Engineer: The target is a DUF2007 domain-containing protein from the Chryseobacterium group, and the binder is a nanobody facing a mostly helical site on it.

Target sequence: MELITLRIFNTEIEAEMLKIFLETNGVEAFVFGNILANTYNLFNTTSGGVQLKVSENDFEKANELMTEFYNKDNQ

Starting nanobody: QLQLVESGGGLVQAGGSLRLSCTASGSVDYMGWFRQGPGKEREFVASIYWGSGSTYYVDSVKGRFTISRDNAKNTLYLQMNSLKSEDTAVYYCAAVSTYGGRYSFHWGKGTRVTVSS

Predicted starting complex, target first:
């Protein structure tokens, strides 16, 4: 079972919010990369970022949920 | 199940101010604001950890918006100053709470902010 990157974030808090939303809706998700983002540039790095990953088996459902998270259409 | 009720949206002139409120029906671990402008994706605006009060802001609102909380009223606030037309959006309250030893995510229904030039 492989983990696939769903989305890359500049901040850990935004990655955690989407992770928790996915898990609330039955998709397990994992946050990576925060150590590299902080270590190499003292405070920030433009490489690496904070990566949110899901299993390849969950990728299609995770994409549907991510679309809902970022595209709530009120009209 | 956690309920989030936003208020405070409206029509305001550019350069003006509004304060948004969001009251949670139960305990939260952290809360934040997202917004969705016309034809755009919903984007993160600001967040606050409920216990510590630590805050985060997207760069486009730093210095203009202030997120805060009132523990006694279980209410999140967003003070929006120096409003610009690009701040026009539906603003959504978001919360993370603990249920059964697990975190859960909740959306509010949104409150509309229109900034006229």
């Amino acid at each position: 079972m492989e983990l696939i990157t769903l989305r890359i974030f500049n901040t850990e808090i935004e990655a955690e919010m989407l992770k928790i939303f996915l898990e609330t809706n039955g998709v397990e998700a994992f946050v990576f990369g925060n150590i590299l983002a902080n270590t190499y540039n003292l405070f920030n790095t433009t490489s690496g970022g904070v990566q949110l990953k899901v299993s390849e088996n969950d990728f299609e459902k995770a994409n549907e949920l991510m679309t809902e998270f970022y595209n709530k259409d009120n009209q | 199940q956690l309920q989030l009720v936003e208020s405070g949206g409206g029509l305001v002139q550019a350069g003006g101010s509004l304060r948004l409120s969001c009251t949670a029906s139960g305990s939260v671990d952290y809360m934040g604001w997202f917004r969705q402008g016309p034809g755009k994706e919903r984007e993160f605006v600001a967040s606050i950890y409920w216990g510590s009060g630590s805050t985060y802001y997207v760069d486009s609102v730093k210095g203009r918006f202030t997120i805060s909380r009132d523990n006694a009223k279980n209410t999140l606030y967003l003070q929006m100053n120096s409003l610009k037309s690009e701040d026009t959006a539906v603003y959504y309250c978001a919360a993370v709470s603990t249920y059964g030893g697990r975190y859960s995510f909740h959306w509010g229904k949104g409150t509309r902010v229109t900034v006229s030039s």

Analyst: The site includes hydrophobic target residues I13, M17, I20, F21 and F69, with acidic and polar neighbours. Numbering is sequential along each chain, with no antibody scheme. All structures and binding effects here are computed estimates, untested by experiment.

Engineer: The first candidate mutates nanobody Y49, which rests against target I13. What does Y49R do?

Analyst: Predicted affinity is about unchanged, so the start remains our baseline. Arginine finds no steady partner, while binder F44 picks up contact with target I13, which may compensate.

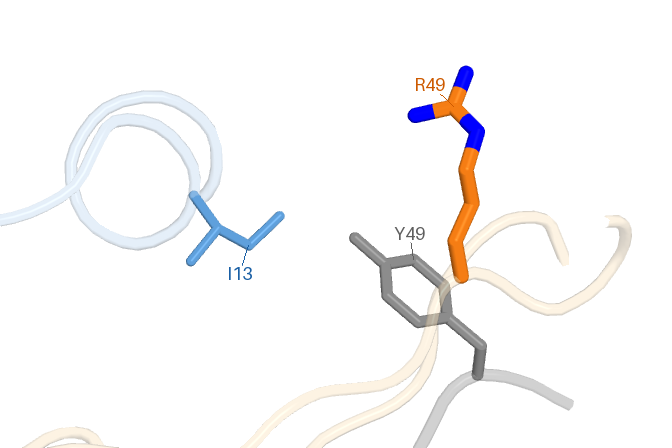
Y49R is shown beside target I13, with the old side chain gray, the new one orange and the target blue. Each close-up shows one of several predicted models, with close polar atoms joined by dashes; a bond that most other predictions lack is treated as absent in the text.

Engineer: Binder F105 nestles among target M17, I20, F21 and F69, and its backbone hydrogen-bonds to T24. What about F105T?

Analyst: It is predicted to destabilize the complex severely. No reliable pose emerges, probably because a small, polar threonine cannot cover the hydrophobic surface that the ring does.

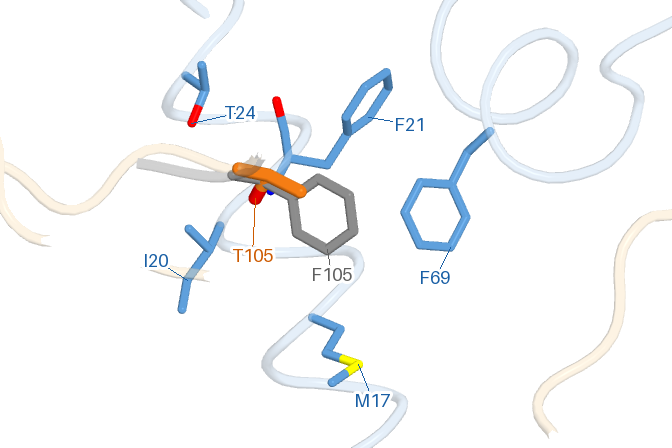
F105T is overlaid on the earlier pose, with target M17, I20, F21, T24 and F69.

Engineer: How do Y103R and S104Y fare together? Binder Y103 lies against target I20, and S104 only grazes I20 and T24.

Analyst: Predicted affinity rises, and this becomes the baseline. R103 keeps the contact with target I20 and adds a salt bridge to E16, while Y104 still only grazes its neighbours. The bridge may help, but this candidate cannot separate the two mutations.

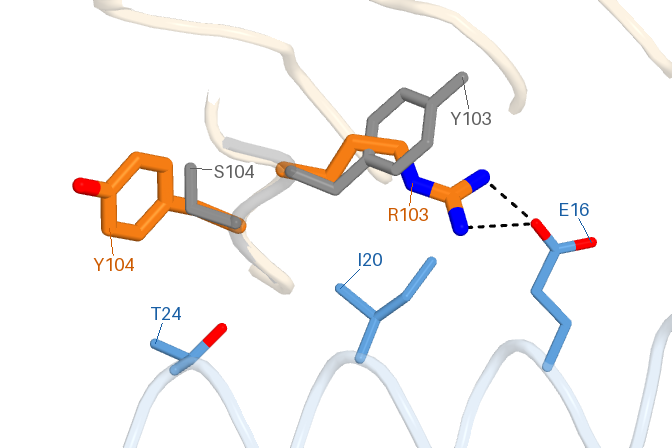
Y103R and S104Y appear with target E16, I20 and T24.

Engineer: So binder R103 now touches target E16 and I20. What happens with R103K?

Analyst: It ranks higher, and lysine is carried forward. K103 stays against target I20 but lacks the salt bridge, so that bridge appears dispensable. The contacts don't explain the gain.

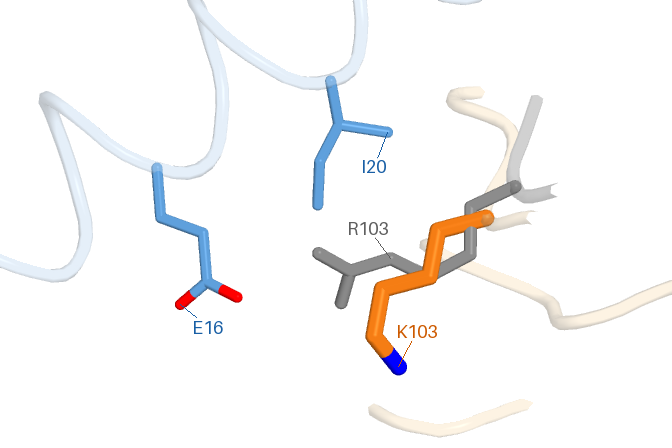
R103K is shown with target E16 and I20.

Engineer: F105Y adds a hydroxyl to the ring that sits among target M17, I20, F21 and F69. How does that compare?

Analyst: The modelled interaction gets much weaker, with no dependable pose. Burying a hydroxyl without a hydrogen-bond partner is costly, and there may also be too little room for it.

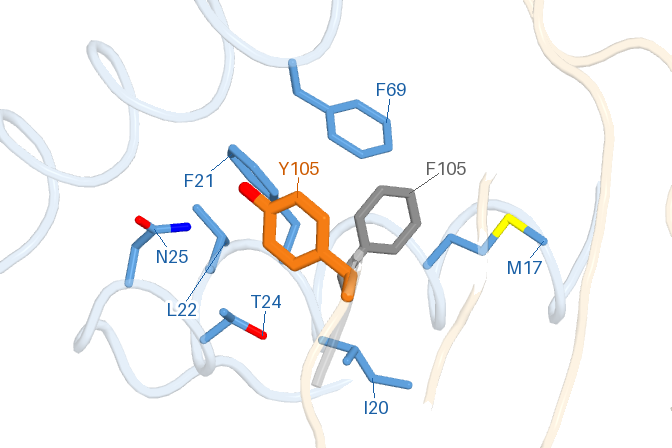
F105Y is superimposed on the earlier pose, beside target M17, I20, F21, L22, T24, N25 and F69.

Engineer: In the current baseline, binder Y104 leans on target T24. What does Y104N give?

Analyst: Predicted affinity falls. Asparagine only brushes target I20 and T24, and binder R102 loses its hydrogen bond to the backbone of target E23. The ring may both supply contact and position the neighbouring stretch of loop.

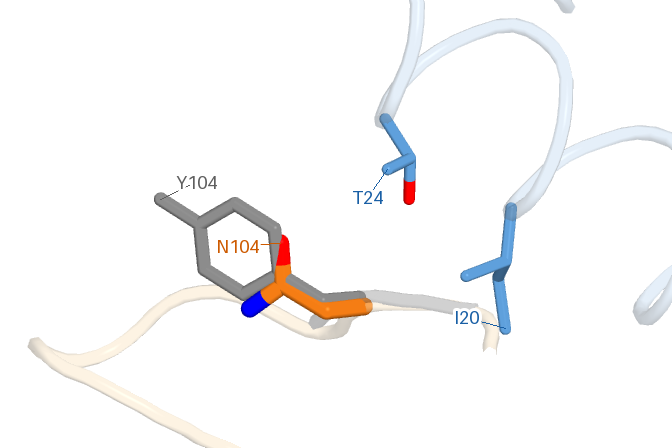
Y104N appears beside target I20 and T24.

Engineer: And V96G, removing a binder side chain that touches target I20?

Analyst: That candidate ranks far lower. Glycine makes no lasting contact, and binder R102 loses its bond to target E23, although binder Y30 now reaches target I20. Removing valine probably leaves a gap and makes the base of the loop more flexible.

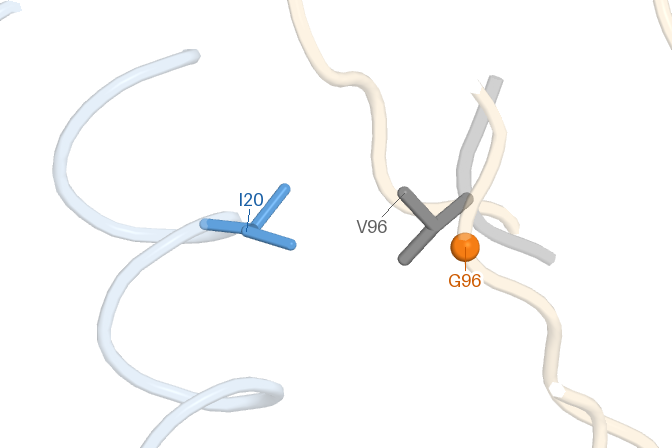
V96G is shown next to target I20.

Engineer: Binder Y30 lies against target I13 and M17. What is the effect of Y30L?

Analyst: It is predicted to stabilize the complex and joins the baseline. Leucine touches the same two residues, so the gain may reflect a better fit of its branched, nonpolar side chain against them.

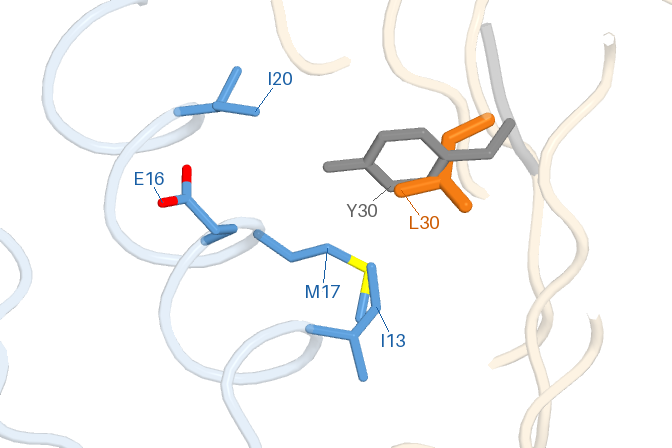
Y30L is drawn with target I13, E16, M17 and I20.

Engineer: What about G51S, where the binder's glycine has no steady contact with the target?

Analyst: The ranking hardly moves, and the baseline keeps glycine. Serine finds no partner either, which is consistent with a position outside the interface.

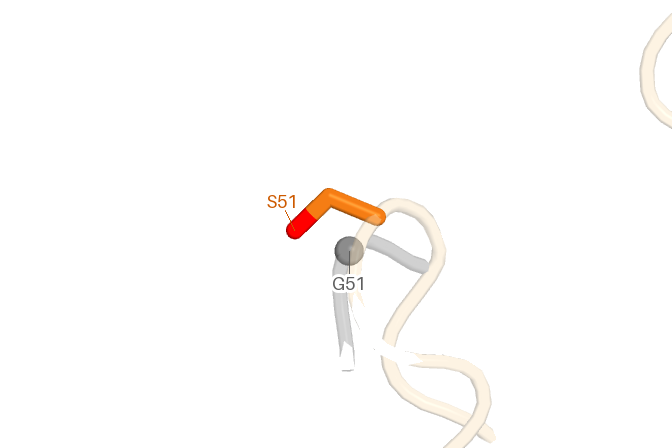
G51S is shown with no target residue close enough to draw.

Engineer: With L30 in the binder, how does F105Y fare? The phenylalanine still contacts target M17, I20, F21 and F69.

Analyst: Predicted affinity is again far lower, and the nanobody cannot be placed with confidence. The leucine apparently does not make up for the cost of the hydroxyl.

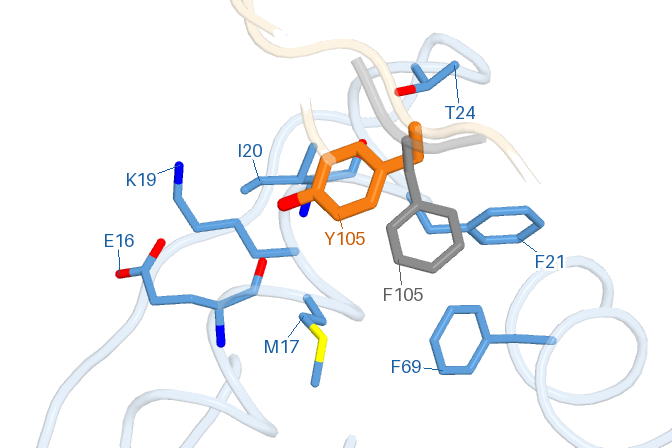
F105Y is laid onto the earlier pose, with target E16, M17, K19, I20, F21, T24 and F69.

Engineer: Y104S swaps the ring resting on target T24 for a small polar group. What follows?

Analyst: The modelled interaction gets weaker. Serine only skims target I20 and T24, and binder R102 loses its bond to target E23. A salt bridge appears between binder E41 and target R7, but it seems insufficient to replace what tyrosine provides.

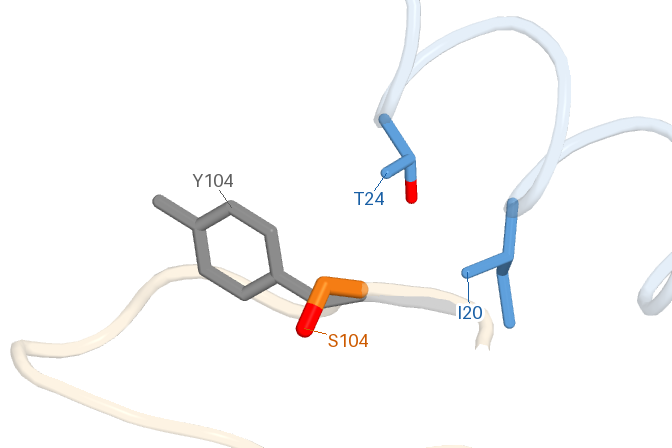
Y104S is shown near target I20 and T24.

Engineer: V96I slightly enlarges the binder side chain that meets target I20. Where does it rank?

Analyst: About level with the baseline, so valine stays. Isoleucine keeps that contact, while binder L30 loses touch with target M17. There seems to be room for the extra carbon but no net benefit from it.

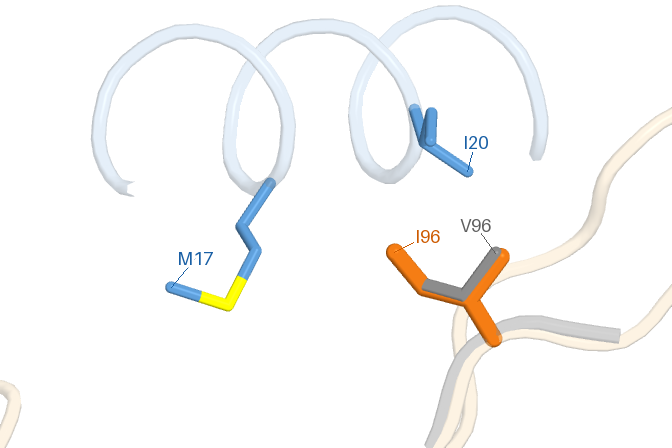
V96I appears with target M17 and I20.

Engineer: The next candidate combines G51S and K103R. Binder G51 has no stable partner, and K103 lies on target I20.

Analyst: Predicted affinity is essentially the same, and neither mutation is kept. S51 stays unengaged. R103 touches target I20 and forms salt bridges with E16 and E23, but also approaches the target's positive K19. Binder E41 pairs with target R7 as well. Repulsion and the cost of stripping water from charges may cancel what the bridges offer.

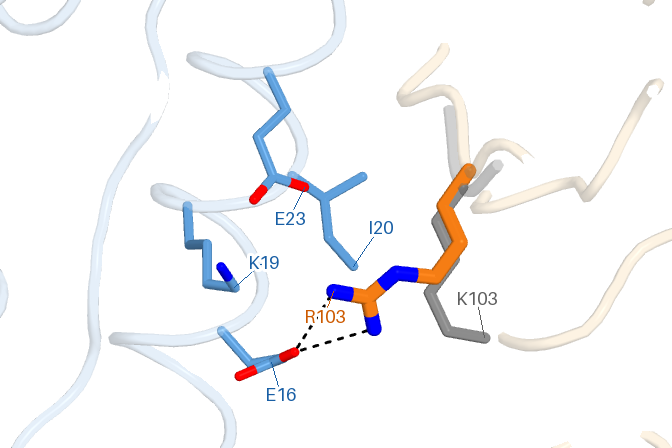
K103R is drawn among target E16, K19, I20 and E23.

Engineer: Binder R102 hydrogen-bonds to the backbone of target E23. What does R102T do?

Analyst: It ranks lower. Threonine has no steady target contact, probably because it is too short to reach that backbone. The bridge from binder E41 to target R7 appears here too, without making up the difference.

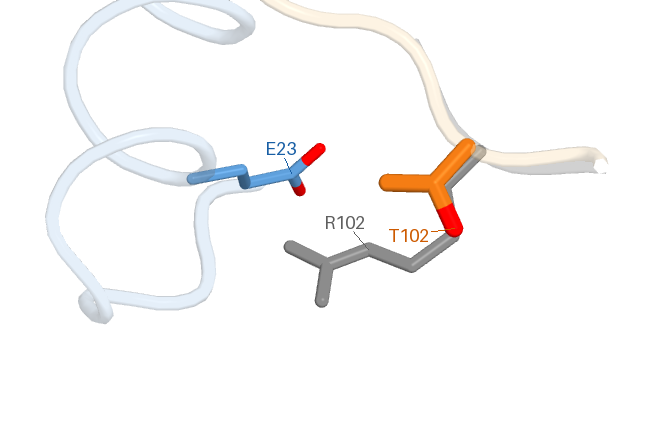
R102T is shown beside target E23.

Engineer: F105L puts an aliphatic side chain where the ring meets target M17, I20, F21 and F69. What is predicted?

Analyst: Predicted affinity falls sharply, and the pose is uncertain. Hydrophobicity alone seems insufficient. Taken with threonine and tyrosine, this suggests the site needs phenylalanine's size, flat shape and nonpolar tip together.

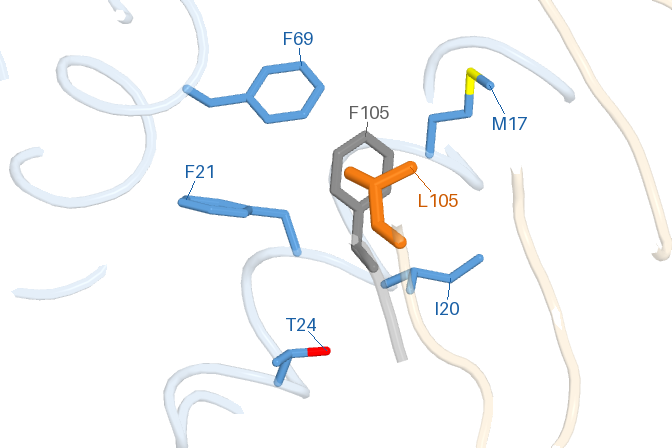
F105L appears with target M17, I20, F21, T24 and F69.

Engineer: K103D reverses the charge of the binder residue lying on target I20. How does it do?

Analyst: It is predicted to destabilize the complex greatly, leaving no trustworthy pose. Aspartate would bring negative charge near target E16 and E23, and it lacks lysine's long carbon chain for covering I20. Either could contribute.

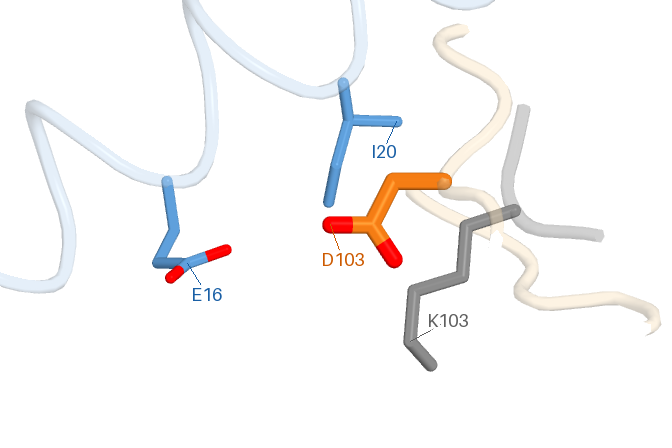
K103D is overlaid on the earlier pose, beside target E16 and I20.

Engineer: And L30D, at the binder leucine touching target I13 and M17?

Analyst: The modelled interaction gets far weaker. Aspartate holds no steady contact, the pose shifts, and binder R42 loses its hydrogen bond to the backbone of target E68. A carboxylate likely prefers water to this nonpolar patch.

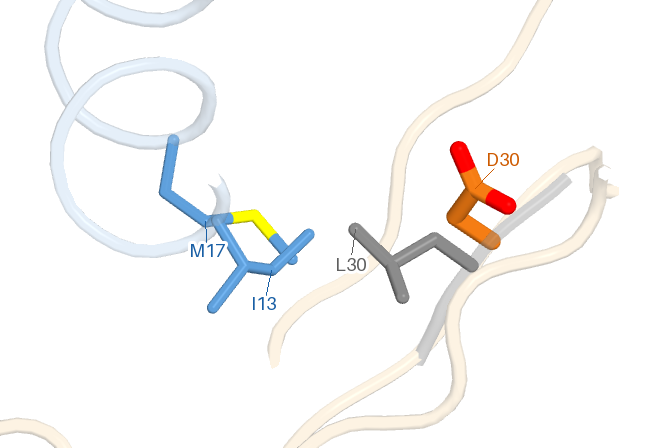
L30D is shown with target I13 and M17.

Engineer: Consider R102G with F105Y. Binder R102 bonds to the backbone of target E23, and F105 sits in the target's hydrophobic cluster.

Analyst: The pair ranks far lower and yields no convincing pose. F105Y does that alone, so the contribution of R102G cannot be judged.

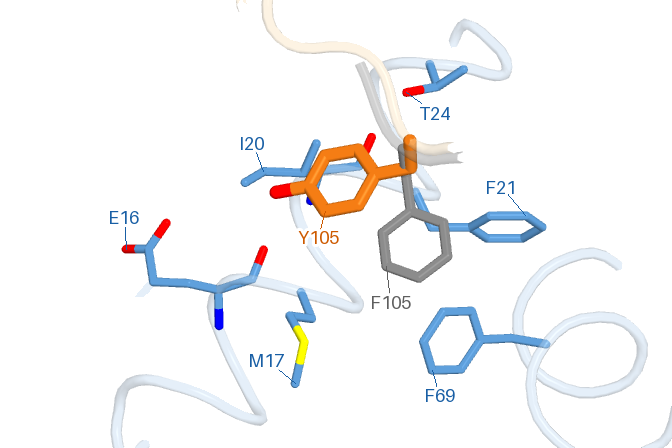
F105Y is placed on the earlier pose, with target E16, M17, I20, F21, T24 and F69.

Engineer: What about R102T with K103D, changing the residues that contact target E23 and I20 respectively?

Analyst: Predicted affinity is much lower, and no pose is well defined. Each mutation is unfavorable separately, and K103D alone could account for a drop this large, plausibly through charge repulsion.

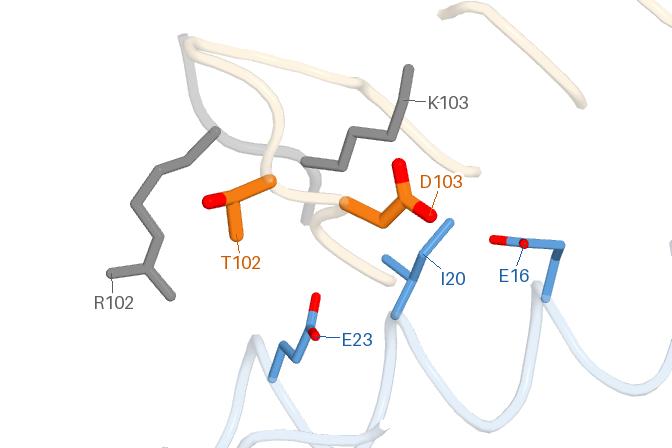
R102T and K103D are superimposed on the earlier pose, near target E16, I20 and E23.

Engineer: Which design is best overall?

Analyst: The one carrying Y30L, Y103K and S104Y. It ranks far higher than the start, and its interface is predicted with confidence.

Final nanobody: QLQLVESGGGLVQAGGSLRLSCTASGSVDLMGWFRQGPGKEREFVASIYWGSGSTYYVDSVKGRFTISRDNAKNTLYLQMNSLKSEDTAVYYCAAVSTYGGRKYFHWGKGTRVTVSS

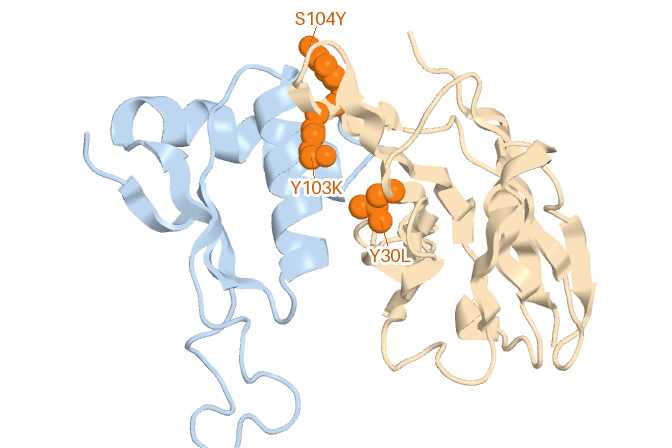
The whole final complex shows the target in pale blue and the binder in pale orange, with side chains that differ from the start as orange spheres.

Engineer: What does this target want from a binder, then?

Analyst: The predictions favor a closely fitted nonpolar centre. That means phenylalanine at binder position 105 against target M17, I20, F21 and F69, valine or isoleucine at 96 against target I20, and leucine at 30 against target I13 and M17. Beside that centre, they favor binder R102 reaching the backbone of target E23, binder Y104 on target T24, and a long, positive side chain at binder position 103, with lysine matching or beating arginine.

Binder F34, F44 and W107 add packing, while binder Q36 and R42 hydrogen-bond to the target stretch from E68 to N71, though no candidate varies them. Binder positions 49 and 51 tolerate the substitutions tried.

The predictions argue against threonine, leucine or even tyrosine at binder position 105, glycine at 96, aspartate at 30 or 103, and short polar residues at 102 or 104. They favor preserving the hydrophobic fit over simply adding salt bridges.